# Shaping a minibinder for a Streptomyces sigma factor

The target is a sigma-70 family RNA polymerase sigma factor from Streptomyces, possibly a single domain of it.

Target sequence: AALQDFIGALDTDLELVEDFHALAPLIAELDERDRQIIHMRFVEELTQAQIGERLGVSQMHVSRLLSRTLARLREGMLTTS

Starting binder sequence: SPSEARVAVSALFRIALALYREVSEGLESGGLSPEERRENMRLARILQRVLPRLAEAIEELEEEEEEERRRRR

This is the structural model for those sequences.
Amino acid sequence: AALQDFIGALDTDLELVEDFHALAPLIAELDERDRQIIHMRFVEELTQAQIGERLGVSQMHVSRLLSRTLARLREGMLTTS
Amino acid sequence: SPSEARVAVSALFRIALALYREVSEGLESGGLSPEERRENMRLARILQRVLPRLAEAIEELEEEEEEERRRRR
């Protein structure tokens, strides 16, 4: 929600490479948990251990969720570009 | 506002950088099929174009924030 709103505002103010437009919708399509993890890791800059503490899961579980989320974004960018 | 925009662009830059690191590691490992290698090479080229532009946008937004602070003093 919050990250998607920030990305939407940037699209109106910045001229970015066409391929970047593929990343923003892919983030918006993530489910709530994946978006929360991306937000905590890359916006709030929390460590994976800190994310695990907040979510009540192990650092290893956070690591797998992040890797899976990044893989989905990678696959989406390859499909749309 | 430039502060909100800078936070968003910085997050996008870090995400793009994380993707670039994964792609680069895959290309260096040598375990990719020819198709996977072509896909990773294409994505690497996309990210190589995107990352500098995001860095420039961050710098521009930081300058706008600094100008706003000067005006309010």

Every structure here, and every verdict on whether a change helps, hurts or preserves binding, is computed rather than measured.

## The rim around target Leu10 and Asp19

Q: Ala5, in the binder's first helix, just grazes target Leu10. With Ala5 to Arg, is the mutant predicted to be a stronger binder than the starting design, or a weaker one?

A: A stronger one, and it becomes the best design so far. Arg5 still only grazes Leu10. Elsewhere, binder Ala16 and Leu47 gain contact with target Phe20, while binder Arg49 trades its salt bridge to target Asp19 for contact with Val17. No direct contact explains the gain, though a long, positive side chain may suit this acidic stretch of the target.

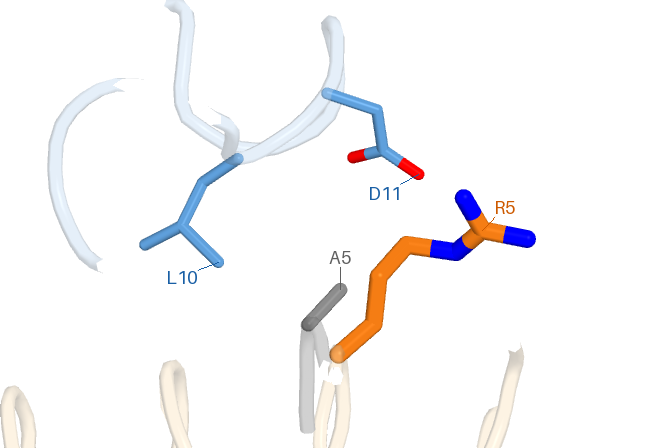
Ala5 to Arg, with the old side chain in gray, the new one in orange, and target Leu10 and Asp11 in blue. In every panel, a dashed line is a polar contact in that particular model; the text counts only contacts that most of the models share.

Q: Ile46, in the binder's second helix, rests against target Asp19. Would Ile46 to Leu make predicted binding weaker or stronger?

A: Probably neither, so Ile46 stays. Leucine meets the same aspartate, and the two similarly sized hydrophobic side chains appear interchangeable here.

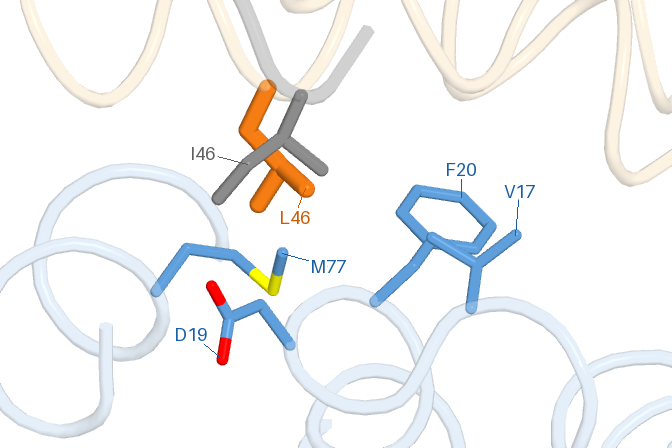
Ile46 to Leu, beside target Val17, Asp19, Phe20 and Met77.

Q: Binder Arg53, in the second helix, brushes target Glu15 and Leu16. What happens if we change Arg53 to Tyr?

A: Predicted binding gets weaker, and Arg53 stays. The tyrosine lies against target Leu16, but binder Ala11 loses target Phe6. Giving up a positive charge near acidic residues may cost more than the ring returns.

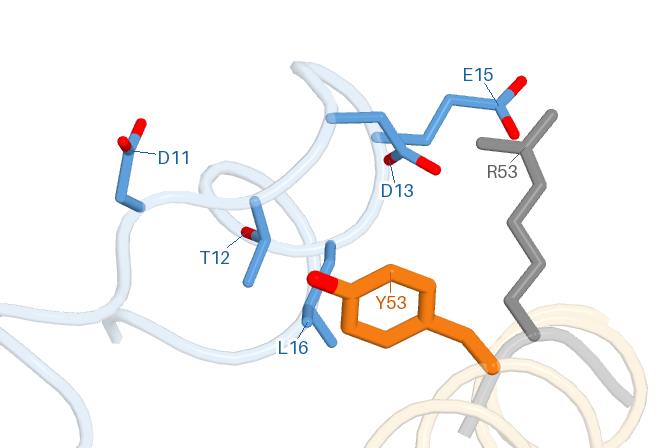
Arg53 to Tyr, near target Asp13, Glu15 and Leu16.

Q: Binder Arg5 has only a glancing contact with target Leu10. Does Arg5 to Asn give the target a stronger partner than the best design so far?

A: No, the prediction is a weaker one, so Arg5 remains. Asparagine skims target Leu10 and Asp13. It is shorter and neutral, which supports the idea that arginine's reach or charge is useful here.

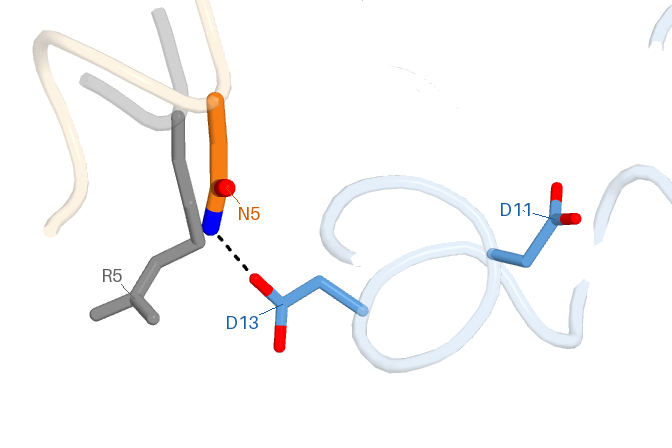
Arg5 to Asn, with target Asp11 and Asp13.

## The surfaces around target Phe20 and Leu78

Q: In the binder's second helix, Leu47 sits against target Phe20 and Arg49 against target Val17. Does combining Leu47 to Arg with Arg49 to Lys make a better binder?

A: No, it is predicted to be far poorer and is dropped. No reliable bound structure emerges. Putting a charge against a phenylalanine ring seems a likelier cause than the conservative lysine swap, but neither change is tested alone.

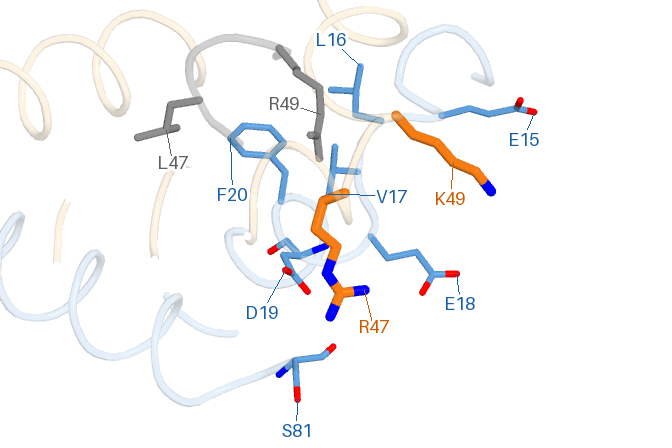
Leu47 to Arg and Arg49 to Lys, overlaid on the earlier pose near target Val17, Asp19 and Phe20.

Q: Binder Arg5 grazes target Leu10, Ala11 meets target Phe6 and Val43, Leu43 lies against target Arg74, Met77 and Leu78, and Arg49 touches target Val17. Would a mutant with Arg5 to Glu, Ala11 to Thr, Leu43 to Ile and Arg49 to Phe outcompete the best design so far?

A: No, it is expected to lose by a wide margin, and it is set aside. Its placement on the target is too uncertain to read contacts from. Glu5 might repel the acidic rim, and branched Thr11 might crowd its neighbours, but the blame cannot be assigned.

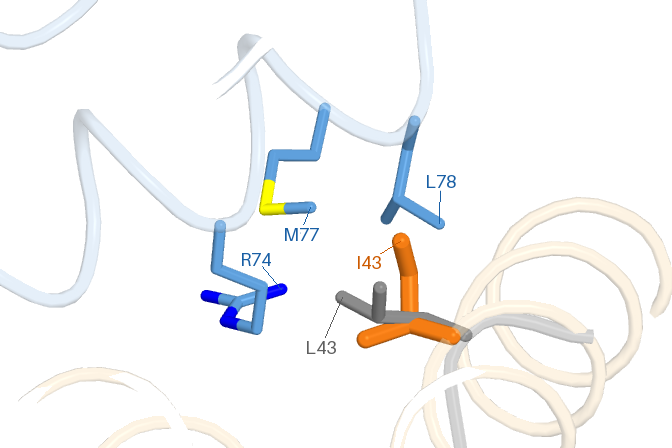
Leu43 to Ile, overlaid on the earlier pose beside target Arg74, Met77 and Leu78.

Q: Binder Glu39, in the second helix, leans on target Leu78. Which better describes the Glu39 to Trp mutant, a stronger binder or a weaker one?

A: A weaker one, by prediction, so it is not kept. Tryptophan still touches Leu78, but binder Ala11 loses target Phe6 and binder Glu22 loses target Leu70. The bulky ring finds no new partner and may nudge the rest of the binder out of place.

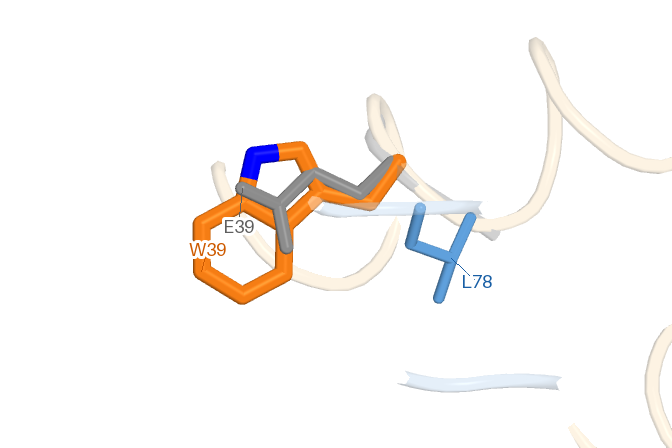
Glu39 to Trp, next to target Leu78.

Q: Binder Ala8, in the first helix, contacts target Phe6 and Leu10, while Leu54, in the second, skims target Leu14, Leu16 and Phe20. Would Ala8 to Ile plus Leu54 to Trp make modelled binding weaker or stronger?

A: Weaker, most likely, and neither change is kept. Ile8 has the same partners, and Trp54 settles against target Asp19, Phe20 and Leu23. Some contacts form elsewhere, but binder Ala11, Val23 and Ile46 lose target Phe6, Arg74 and Asp19, respectively. The added bulk may rearrange the fit without tightening it.

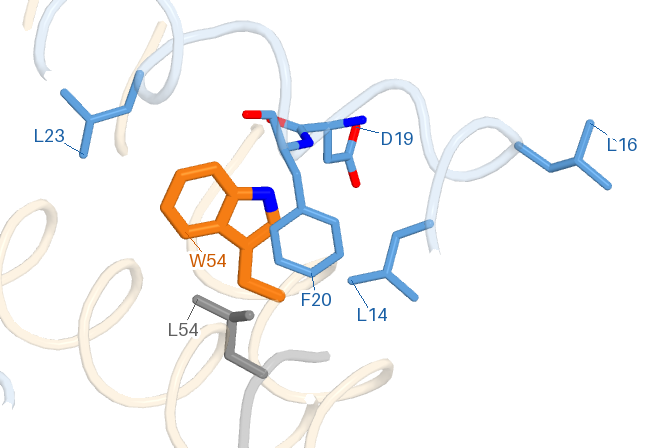
Leu54 to Trp, among target Leu16, Asp19, Phe20 and Leu23.

## The patch at target Phe42 and the flanks of the site

Q: Binder Arg14, in the first helix, lies along target Phe42, hydrogen bonds to its backbone and forms a salt bridge with target Glu45. Binder Ala11 meets target Phe6 and Val43, Arg5 grazes target Leu10, and Arg49 touches target Val17. What happens with Arg5 to His, Ala11 to Met, Arg14 to Met and Arg49 to Gln?

A: Predicted binding gets much weaker, with no dependable docked arrangement, and the mutant is discarded. Methionine cannot make Arg14's polar bonds and may be too large at position 11. The binder also sheds considerable positive charge, so several causes are possible.

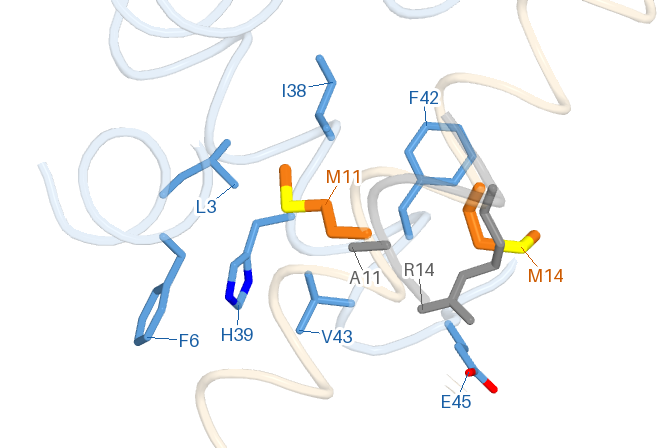
Ala11 to Met and Arg14 to Met, with target Phe6, Phe42, Val43 and Glu45.

Q: Binder Glu4, near the start of the first helix, has no lasting target contact, and Glu39 touches target Leu78. Do Glu4 to Pro and Glu39 to Asp give the target a stronger partner?

A: Yes, a stronger one is predicted, and this becomes the best design so far. Pro4 stays clear of the target, Asp39 keeps Leu78, and binder Leu54 now rests on target Leu16 and Phe20. Proline can favour the start of a helix, and the shorter aspartate may allow closer seating. Either or both could be responsible.

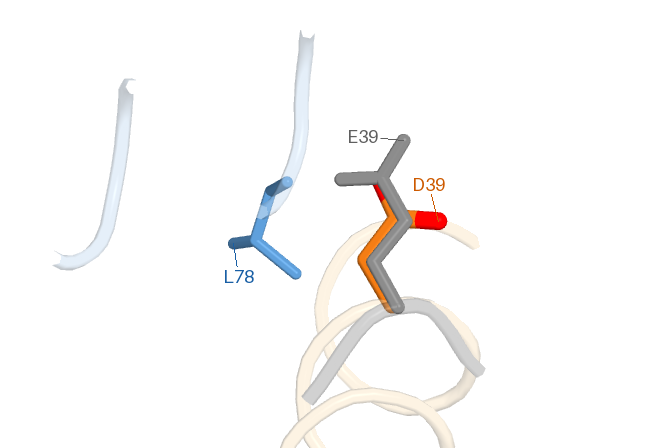
Glu39 to Asp, beside target Leu78.

Q: Binder Val50, in the second helix, sits against target Val17 and Phe20. Is the Val50 to His version a better binder than the best design so far?

A: No, they are computed to be on par, and the change is not adopted. Histidine contacts target Leu16 and Val17 and hydrogen bonds to the Val17 backbone, while binder Leu54 loses Leu16. The new bond may simply offset lost hydrophobic contact.

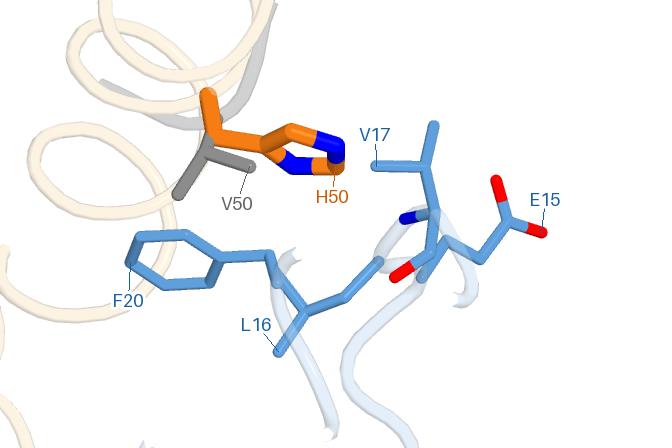
Val50 to His, with target Leu16, Val17 and Phe20.

Q: In the best design so far, Arg5 now forms a salt bridge with target Asp13. Further along the first helix, Arg14 holds target Phe42 and Glu45, Ala16 touches target Phe20, and Glu22 touches target Leu70. Would a mutant with Arg5 to Lys, Arg14 to Lys, Ala16 to Leu and Glu22 to Thr outcompete that design?

A: No, it is predicted to lose heavily and is dropped. The binder shifts on the target. Lys5 and Thr22 have no stable partners, and Lys14 keeps the salt bridge but lacks the backbone hydrogen bond. Leu16 reaches target Leu23 and Met77, and its bulk could drive the shift. Whichever change matters most, keeping the charges does not keep all of arginine's contacts here.

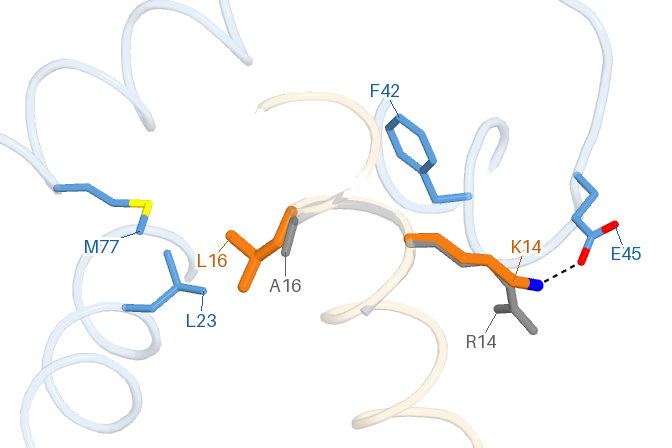
Arg14 to Lys and Ala16 to Leu, with the old binder overlaid on the new pose near target Leu23, Phe42, Glu45 and Met77.

## The hydrophobic centre

Q: On the binder's first helix, Val7 grazes target Val43, Ile15 meets target Phe6 and Phe42, and Ala18 meets target Phe42 and Leu70. On the second, Val50 touches target Val17 and Phe20. Do Val7 to Ile, Ile15 to Val, Ala18 to Gln and Val50 to His make a stronger binder or a weaker one?

A: A stronger one, in the prediction, and all four changes carry forward. Ile7 still grazes Val43, Val15 fits against target Leu23, Ile27 and Phe42, and Gln18 keeps only Phe42. His50 lies on target Phe20 and hydrogen bonds to the Asp19 backbone.

Binder Leu12 also gains target Leu23 and Ala24, and binder Glu22 trades target Leu70 for a salt bridge with Arg74. The smaller Val15 may let the helix sit better on this hydrophobic surface, although the credit belongs to the set. His50 alone made no clear difference.

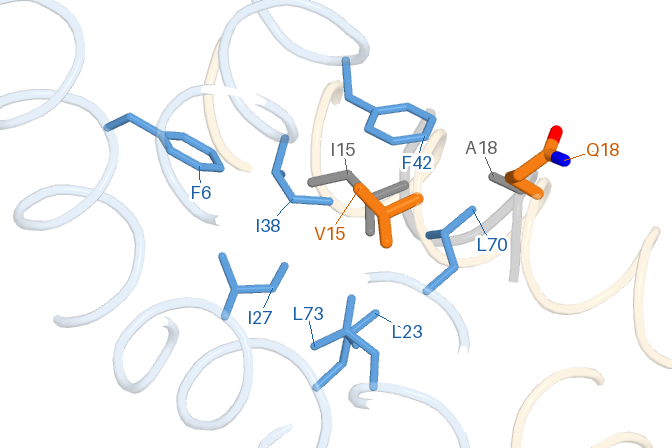
Ile15 to Val and Ala18 to Gln, among target Phe6, Leu23, Ile27, Phe42 and Leu70.

Q: Binder Ala11 nestles among target Phe6, Phe42 and Val43, and Arg14 grips target Phe42 and Glu45. Binder Asp39 and Arg42 touch target Leu78, with Arg42 hydrogen bonding to it and to target Ser81. Would Ala11 to Phe, Arg14 to Leu, Asp39 to Val and Arg42 to Asn make predicted binding weaker or stronger?

A: Much weaker, most likely, and none is retained. The complex cannot be modelled with confidence. A ring in alanine's small space and the loss of Arg14's polar bonds are both plausible causes.

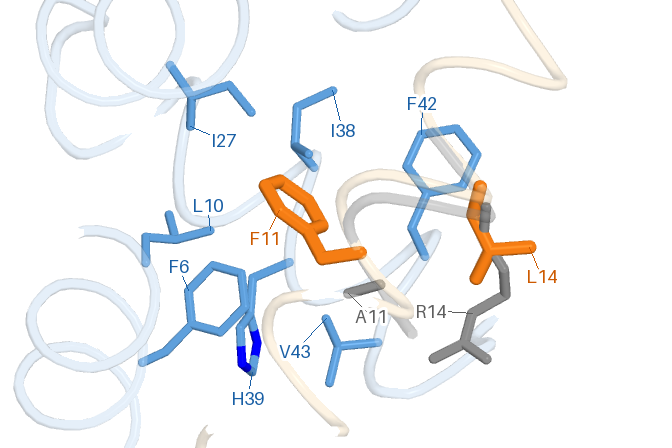
Ala11 to Phe and Arg14 to Leu, with target Phe6, Ile38, Phe42 and Val43.

## From target Met77 across to the acidic rim

Q: Binder Val9, in the first helix, brushes target Asp13, and Leu43 lies against target Arg74 and Leu78. What happens if we go with Val9 to His and Leu43 to Ile?

A: Predicted binding is roughly unchanged, so the best design so far stands. His9 reaches target Leu16, and Ile43 keeps leucine's partners while adding target Met77, which binder Ile46 also gains. Position 43 seems to accept either hydrophobic shape.

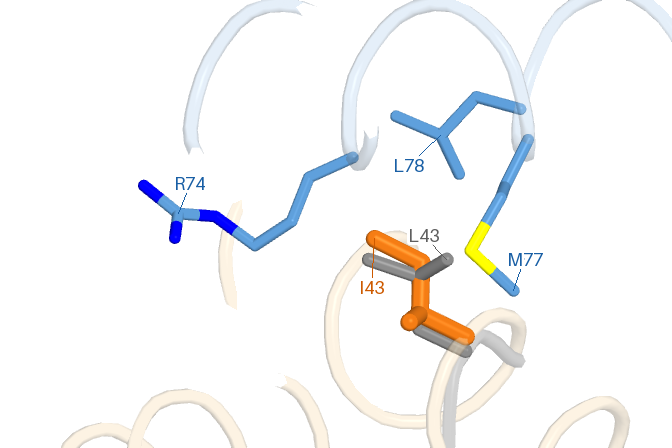
Leu43 to Ile, against target Arg74, Met77 and Leu78.

Q: In the binder's second helix, Asn40 has no consistent target contact, while Arg53 now forms a salt bridge with target Asp19. Do Asn40 to Asp and Arg53 to Tyr give the target a stronger partner?

A: No, a weaker one is predicted, and both are left behind. Asp40 finds no partner, and Tyr53 touches Asp19 without the salt bridge. Tyrosine also hurt on its own earlier, which points to the lost positive charge, though Asp40 may contribute.

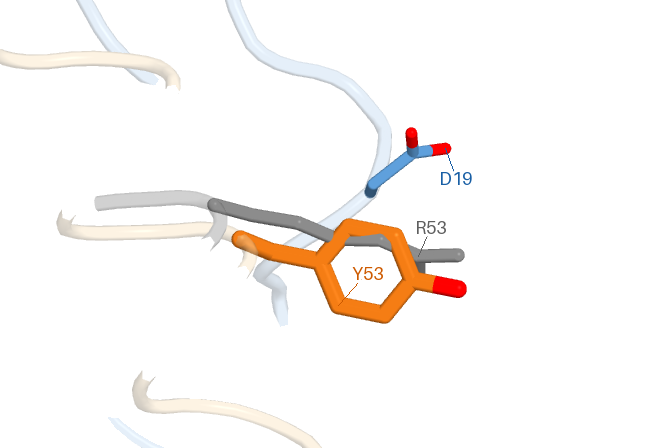
Arg53 to Tyr, beside target Asp19.

Q: Binder Ala11 is surrounded by target Phe6, Phe42 and Val43, and Val23, further down the same helix, skims target Arg74. Is the version with Ala11 to Tyr and Val23 to Glu a better binder?

A: No, it is computed to be far poorer, has no trustworthy bound position, and is rejected. Tyrosine probably overfills the space at position 11. Every mutant that enlarges Ala11 fares very badly, although each also carries other changes.

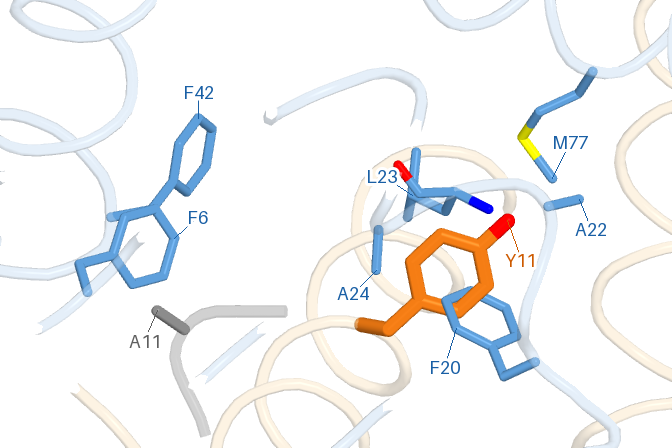
Ala11 to Tyr, overlaid on the earlier pose with target Phe6, Phe20, Leu23 and Phe42.

Q: Binder Arg42, in the second helix, rests on target Leu78 and hydrogen bonds to its backbone and to target Ser81. Binder Arg49 now has no regular partner. Would Arg42 to Ile plus Arg49 to Gln outcompete the best design so far?

A: Plausibly not, as they look evenly matched in the prediction, and both arginines stay. Ile42 keeps the Leu78 contact without the hydrogen bonds, and Gln49 remains free. Those bonds, at the end of the target chain, may be too exposed to water to add much.

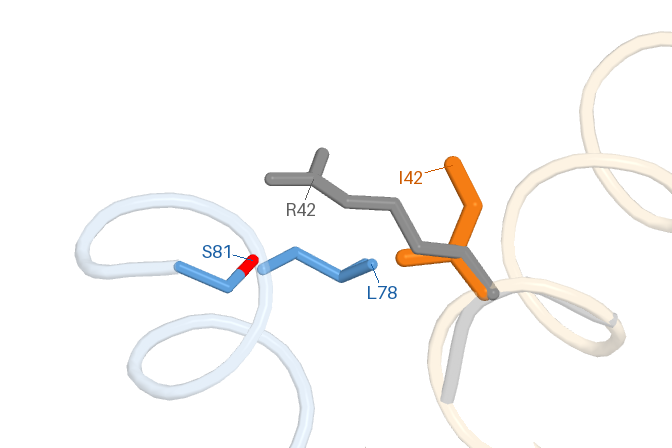
Arg42 to Ile, with the old binder overlaid on the new pose near target Leu78 and Ser81.

Q: Binder Val9 makes only light contact with target Asp13. Taken alone, does Val9 to His give a stronger binder or a weaker one?

A: Neither. It is predicted to bind equivalently, so Val9 stays. Histidine hydrogen bonds to Asp13 and touches target Leu16, which binder Leu12 also reaches. A hydrogen bond at the rim may do little more than replace one with water.

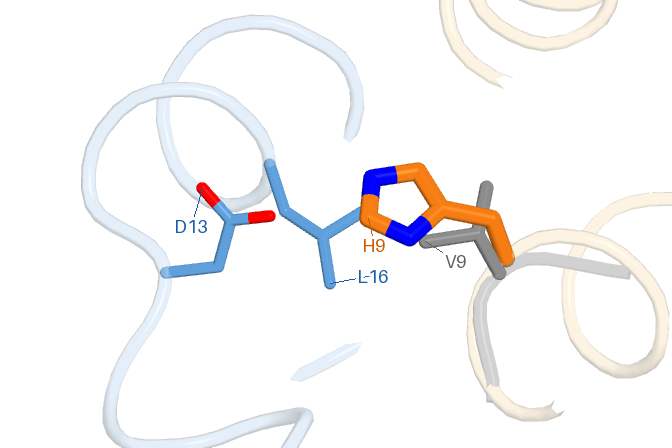
Val9 to His, with target Asp13 and Leu16.

## The whole interface

The best design overall carries Glu4 to Pro, Ala5 to Arg, Val7 to Ile, Ile15 to Val, Ala18 to Gln, Glu39 to Asp and Val50 to His. It is predicted to bind far better than the starting design, with a confidently modelled interface.

Final binder sequence: SPSPRRIAVSALFRVALQLYREVSEGLESGGLSPEERRDNMRLARILQRHLPRLAEAIEELEEEEEEERRRRR

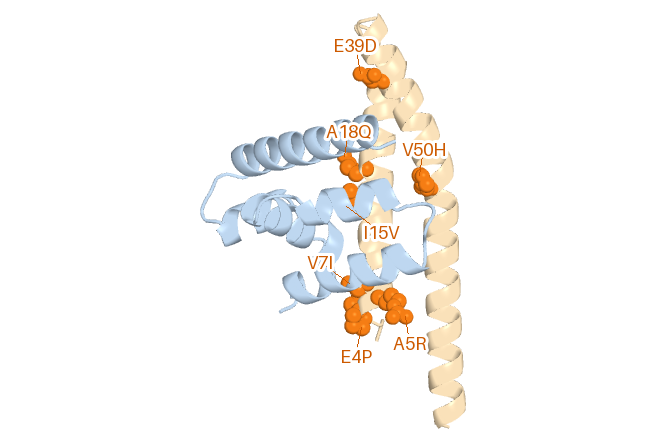
The final complex, with the target in pale blue, the binder in pale orange and side chains that differ from the start as orange spheres.

The predictions favour small to medium hydrophobic side chains along the binder's first helix. Ala8, Ala11, Leu12, Val15 and Leu19 cover a target surface that includes Phe6, Leu10, Leu23, Ile27, Phe42 and Leu70. On the second helix, Leu43 and Leu47 cover target Arg74, Met77 and Leu78, while His50 and Leu54 meet target Phe20.

Around that centre, they favour arginines facing acidic residues: binder Arg5 with target Asp13, Arg53 with target Asp19, and Arg14 with target Glu45 and the Phe42 backbone. Single changes support positions 5 and 53, whereas the case for Arg14 rests on combined mutants. Binder Glu22 supplies the opposite charge for target Arg74.

Binder positions 9, 42, 43, 46 and 49 each tolerate a substitution, and extra contacts there need not improve predicted binding. The predictions disfavour tryptophan at 39 and, judging from combined changes, a larger residue at 11, a charge at 47 and added bulk at 8, 16 or 54. What they reward is a compact hydrophobic face with complementary charges at its edges.